The target is acyl-CoA thioesterase.

Target sequence: MHLHQVRVYYEDTDAGGIVYYANYLKFMERARTEWLRELGFEQDTLMEQSIAFVVKHVEMHNYAPARFNQLLSIETRVVELKGASMTFQQIIKNEQGVTLVSGDIKVACVDLAVMKPKRLPRTLLGEISRVI

Starting minibinder: RINEILYKLAEESSKRLQRVLGHGPTFPFYMHIYDDDDDDDDDGAKVKFVVDEDLSDKQKKQIEEIAEDMEKSFKKLRKELKKQ

Here is the predicted structure of the unmutated complex.
Amino acid sequence: MHLHQVRVYYEDTDAGGIVYYANYLKFMERARTEWLRELGFEQDTLMEQSIAFVVKHVEMHNYAPARFNQLLSIETRVVELKGASMTFQQIIKNEQGVTLVSGDIKVACVDLAVMKPKRLPRTLLGEISRVI
Amino acid sequence: RINEILYKLAEESSKRLQRVLGHGPTFPFYMHIYDDDDDDDDDGAKVKFVVDEDLSDKQKKQIEEIAEDMEKSFKKLRKELKKQ
Repeated sequence: MHLHQVRVYYEDTDAGGIVYYANYLKFMERARTEWLRELGFEQDTLMEQSIAFVVKHVEMHNYAPARFNQLLSIETRVVELKGASMTFQQIIKNEQGVTLVSGDIKVACVDLAVMKPKRLPRTLLGEISRVI
Repeated sequence: RINEILYKLAEESSKRLQRVLGHGPTFPFYMHIYDDDDDDDDDGAKVKFVVDEDLSDKQKKQIEEIAEDMEKSFKKLRKELKKQ
């Protein structure tokens, strides 16, 4: 399980200080990027190998709003690993540990050049399998 | 590229949704963006906002329109990417 922290800025919110749900998706993507980095896989290096991750499916549940100036914790874990896709469970909590948002995010590995499914590199599959 | 389009569409719908509700989402809802990546046509993308509140008929209609607009945009994008 990986932890990533994000401060809510005014630009993330409406006039009332409530985070737009689209920004939760962006926070979750940053968390997945940092999770992958900690496994030794930089996204720019993967792109050089014509490897990209495309979001195929999002199921997001909003339980309570995140507000301006809160420090959010995004928890990330892989709950399903396949040869060309991964499913993440990501949970956003406030400083009190209250769950504000949960998301089930499925990403597919694709070949950047042709935008077709591509198998995850064997080394990446090995690293992910070790930490699940 | 496609993830950037997802976030842009989500941003637009977020603003529309919060305008319809008069506040940010404070209720459970979910968004199911893709149903089947290899689907041929009309069933390729689905967007659904499940709202657990007692809404007016006008609000319900507006929320359905937001979801439909997103679905149309994703379906158009999927057809462009398929190239078949």

All structures and effects on binding here come from a prediction model and are presumably sensible guesses, but none has been measured.

Q: What does Leu6Lys + Phe49Arg + Gln84Asn do to the starting design?

A: The model finds it far less likely to bind and cannot place it reliably. Leu6, in the binder's first helix, rests on target Val55, and Phe49, in its second strand, on target Tyr21; terminal Gln84 has no lasting contact. Charging these hydrophobic sites probably hurts, though the replacements cannot be judged separately. The start remains the working design.

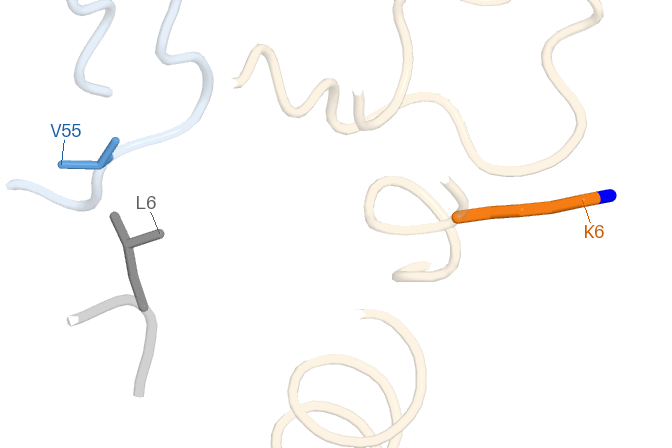
Leu6Lys near target Val55, overlaid on the earlier pose, with the old side chain gray, the new one orange and target residues blue. In every panel, a dashed line is a polar contact in that particular model; some don't hold up in repeat predictions, and the text doesn't count them.

Q: And Phe49Lys alone?

A: Predicted binding is far less likely, and the replacement is dropped. No dependable pose emerges. A flexible, charged lysine is presumably a poor substitute for the ring against target Tyr21, and may also disturb the binder's fold.

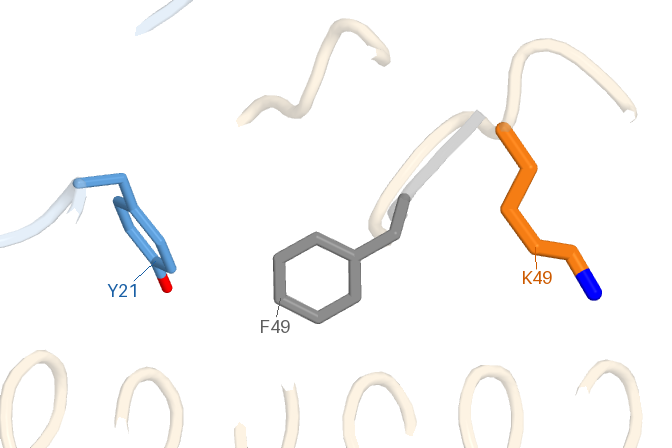
Phe49Lys near target Tyr21, overlaid on the earlier pose.

Q: How does Ser14Met, in the first helix, fare?

A: It is less likely to bind, by the model, and is set aside. The serine lies against target Tyr20 and Tyr21 and hydrogen-bonds to the backbone of Tyr21 and Ala22. Methionine reaches target Leu25 but loses those bonds. Despite new packing by binder Glu11 and Gln18, binder Ala10 and Ser13 lose their contacts, suggesting that the bulk displaces the helix.

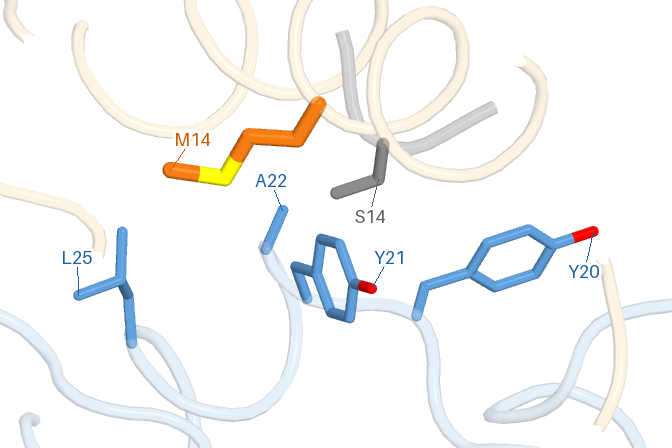
Ser14Met with target Tyr20, Tyr21, Ala22 and Leu25.

Q: What about Phe27Leu, in the loop before the first strand?

A: The modelled chance of binding is about the same, so the working design keeps phenylalanine. Either side chain only grazes target Asn62, with leucine also brushing Tyr63. Binder Tyr30 and His32 lose some packing, at little apparent cost.

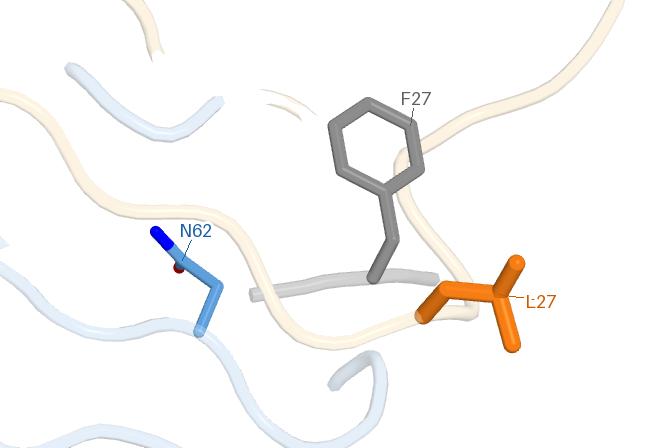
Phe27Leu beside target Asn62.

Q: What happens with Ser13Thr?

A: The model rates it far less likely to bind, and serine stays. This helix residue hydrogen-bonds to target Tyr21, while the variant has no trustworthy pose. Threonine retains a hydroxyl, but its branching suits helices less well and may crowd the site.

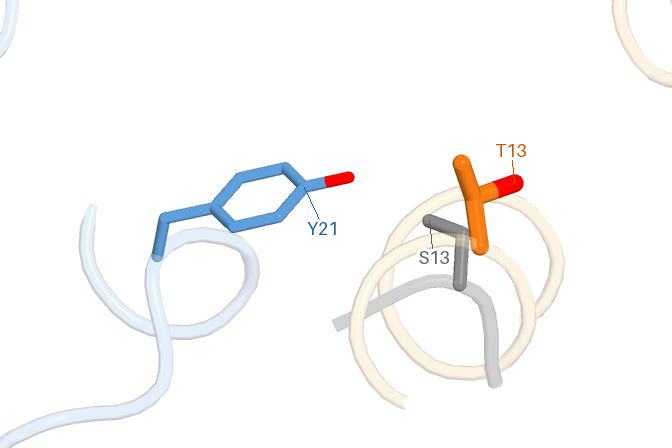
Ser13Thr beside target Tyr21.

Q: How does Ala10Arg + Phe27Ala + Phe29Asn compare?

A: It is far less likely to bind, by the model, and is discarded. Binder Ala10 fits against target Tyr21 and Ala22, Phe27 skims Asn62, and Phe29, in the first strand, packs against Tyr21 and Asn62. The variant's placement is uncertain. Crowding by arginine or the loss of the rings could be responsible.

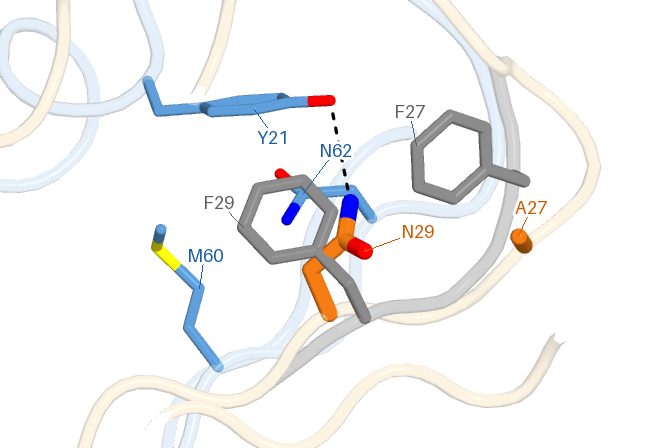
Phe29Asn and Phe27Ala with target Tyr21, Met60 and Asn62.

Q: What follows from Tyr7Asn, in the first helix?

A: Binding becomes far less likely in the prediction, so tyrosine is retained. It lies across Leu25, Lys26 and Glu29 on a target helix and hydrogen-bonds to Glu29. Asparagine, which yields no reliable pose, is probably too short to do both jobs.

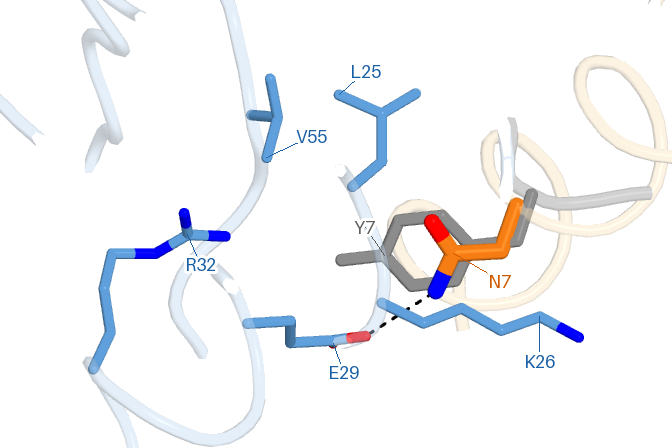
Tyr7Asn with target Leu25, Lys26, Glu29, Arg32 and Val55.

Q: What about Tyr34Asp, at the end of the first strand?

A: This design is more likely to bind, by the model, and becomes the working design. The tyrosine only brushes target Lys56 and His57, and aspartate only Lys56. These contacts explain little, although a negative charge near the lysine may help.

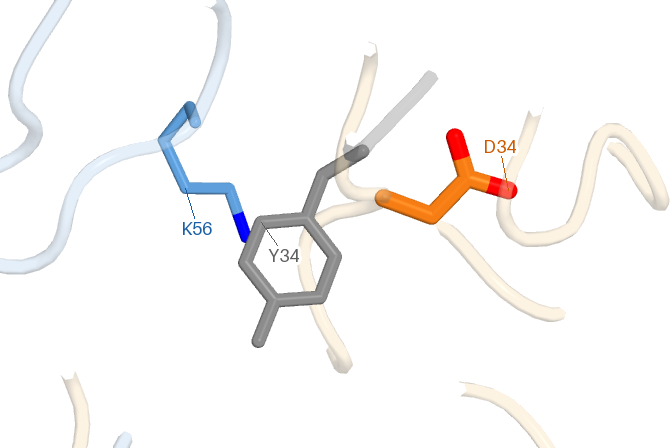
Tyr34Asp near target Lys56, with the old binder overlaid on the new pose.

Q: How does Tyr7Trp fare?

A: The model judges it far less likely to bind, and it is not kept. It has no credible pose. Tryptophan is aromatic, but it is bulkier and lacks the hydroxyl suited to target Glu29. Taken with asparagine, this suggests that the site needs tyrosine's particular shape and polar tip.

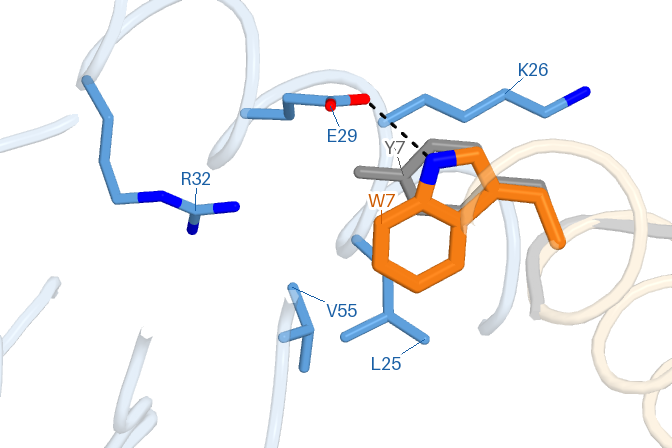
Tyr7Trp with target Leu25, Lys26, Glu29, Arg32 and Val55.

Q: What does Ile2Phe + Phe27Val + Phe29Met do?

A: Predicted binding is far less likely, leaving the working design unchanged. In that design, Ile2 touches target Val54 and Met115, while Phe27 and Phe29 both lean on target Tyr21 and make backbone hydrogen bonds to Asn62 and Met60, respectively. The variant cannot be placed with confidence. All the new residues are hydrophobic, so shape may be the problem.

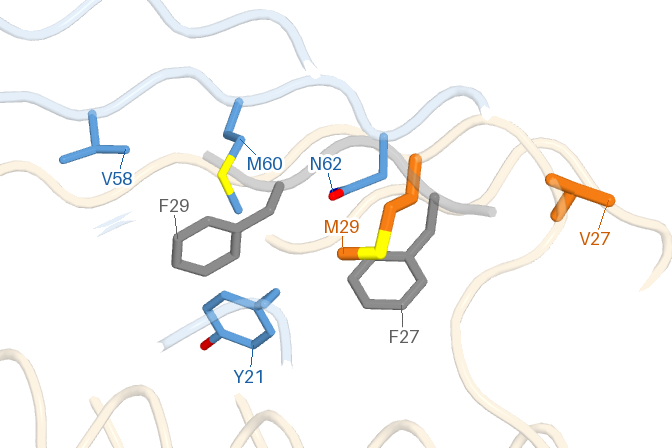
Phe29Met and Phe27Val with target Tyr21, Val58, Met60 and Asn62, overlaid on the earlier pose.

Q: And Asp35Val, just past the first strand?

A: By the model, it is more likely to bind, and it is carried forward. Aspartate forms a salt bridge with target Lys56; valine still packs there but trades the bridge for a backbone-to-backbone hydrogen bond. Binder Phe29 loses its packing on target Met60 and pairs with Asn62, while binder Tyr30 and Met31 gain packing on target His61 and Tyr21. Valine favors extended backbones, which may help the binder's strand pair with the target's.

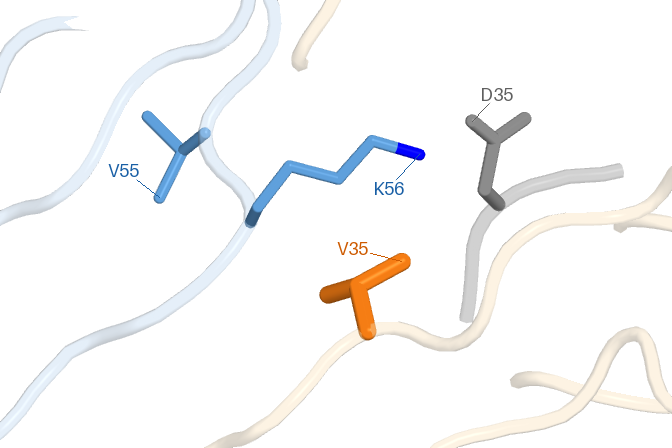
Asp35Val with target Val55 and Lys56, the old binder overlaid on the new pose.

Q: What comes of Phe29Trp + Ile33Asn + Asp37Glu?

A: The combination is far less likely to bind, by the model, and is dropped. Binder Phe29 and Ile33 pair with the backbone of target Asn62 and Val58, and Asp37 forms a salt bridge with Lys56. No convincing pose remains. An oversized ring or a polar residue in the strand could upset the pairing, but neither is tested alone.

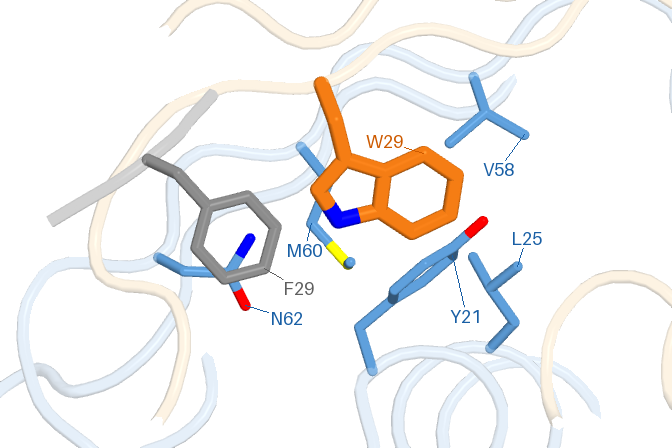
Phe29Trp with target Tyr21, Leu25, Val58, Met60 and Asn62, overlaid on the earlier pose.

Q: How does Ile2Pro + Met31Leu + Ile33Leu compare?

A: The model considers it more likely to bind, making it the working design. Proline sits on target Ala52 rather than Val54 and Met115, and binder Asn3 now packs against Val54. Leu31 preserves methionine's contacts with target Tyr21 and Met60. Leu33 keeps the backbone bond to target Val58 and adds packing there. A closer hydrophobic fit is plausible, though the credit cannot be divided.

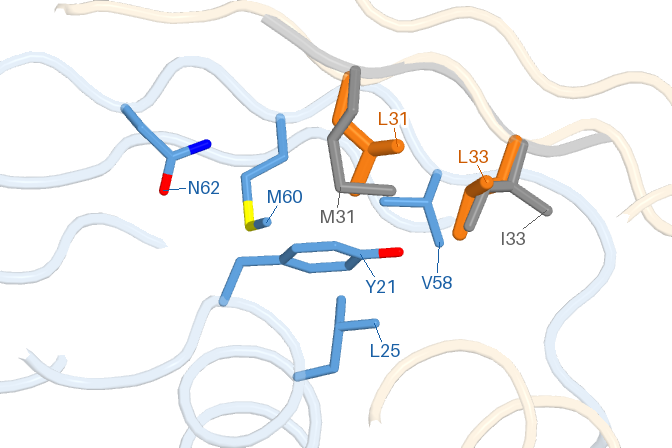
Met31Leu and Ile33Leu with target Tyr21, Leu25, Val58, Met60 and Asn62.

Q: What about Ala10Arg + Phe29Ser + Asp37Glu?

A: Modelled binding is far less likely, and none of these is kept. The pose is unresolved. Glutamate preserves the charge facing target Lys56, so suspicion falls more on arginine in alanine's tight spot and on serine replacing the ring, both beside target Tyr21.

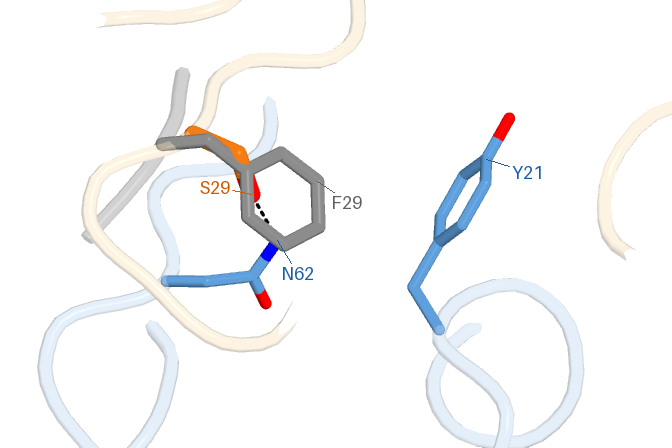
Phe29Ser with target Tyr21 and Asn62.

Q: What does His23Tyr + Thr26Ala + Asp39Glu do in the binder's loops?

A: It is about as likely to bind as before, by the model, so the working design stands. Tyrosine reaches target Ala15, where histidine has no lasting contact. Alanine rests on target Pro65 as threonine does, and neither acid at position 39 engages the target steadily. Binder His32 gains a hydrogen bond to target Glu59, without a clear net benefit.

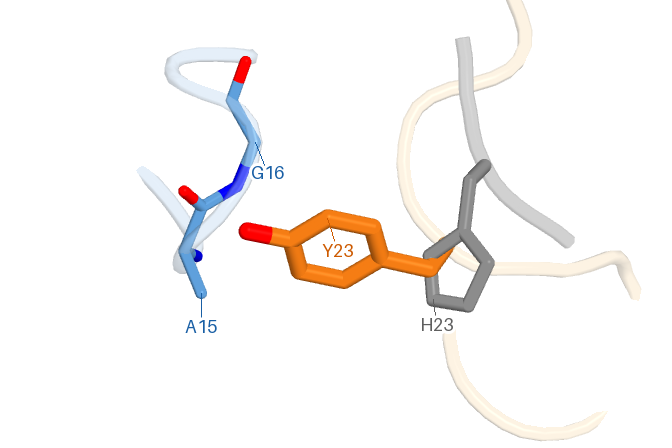
His23Tyr with target Ala15 and Gly16.

Q: And His23Tyr + Pro25Lys + His32Thr?

A: This design is predicted more likely to bind and is adopted. Tyr23 now lies against target Asp14 and Ala15, and binder Gly24 gains a backbone hydrogen bond to Asp14. Lys25 grazes target Ile18, where proline has no steady contact. Thr32 packs on target Glu59 in place of histidine's contact with His57, while binder Asn3 loses a hydrogen bond to target Glu29. Since the previous design also has Tyr23, its companions probably matter; removing proline may let the loop settle closer.

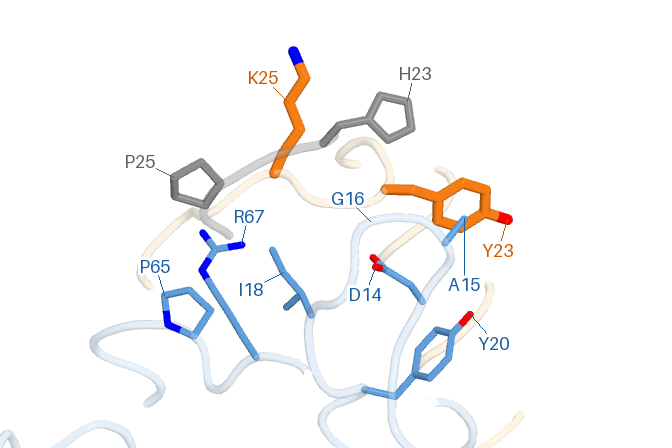
His23Tyr and Pro25Lys with target Asp14, Ala15, Gly16, Ile18, Tyr20, Pro65 and Arg67.

That design is the best overall, with a confidently modelled interface, and is predicted far more likely to bind than the start. It carries Ile2Pro + His23Tyr + Pro25Lys + Met31Leu + His32Thr + Ile33Leu + Tyr34Asp + Asp35Val.

Final sequence: RPNEILYKLAEESSKRLQRVLGYGKTFPFYLTLDVDDDDDDDDGAKVKFVVDEDLSDKQKKQIEEIAEDMEKSFKKLRKELKKQ

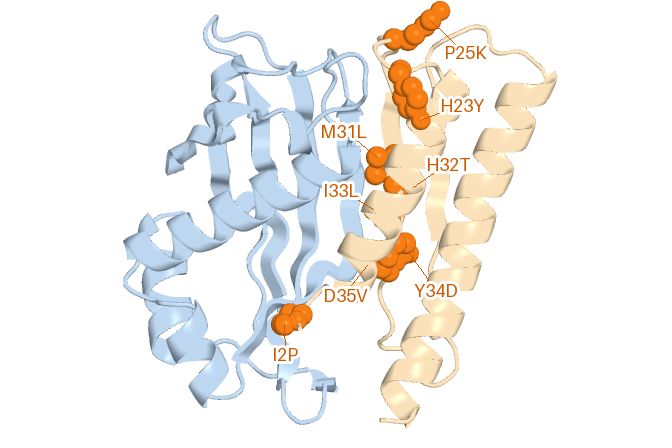
The final complex, with the target pale blue, the binder pale orange and side chains that differ from the start as orange spheres.

Q: What does this target want from a binder?

A: The predictions favor a helix and a strand that meet around target Tyr21. The binder's helix does best with hydrophobic Leu6 on target Val55, Tyr7 reaching target Glu29, and small residues at 10, 13 and 14, the latter two being hydrogen-bonding serines. Binder Phe29, Leu31 and Phe49 supply hydrophobic packing against target Tyr21, though Phe29 is only ever replaced in combinations.

The binder's first strand and the following loop pair with the target's backbone from Lys56 to Asn62, with hydrophobic Leu33 and Val35 along the way and aspartates at 36 to 38 facing target Lys56. The model disfavors added bulk at binder positions 13 and 14, a smaller or larger substitute for Tyr7, and positive charge at 49. The binder's loops appear to leave the most room for change.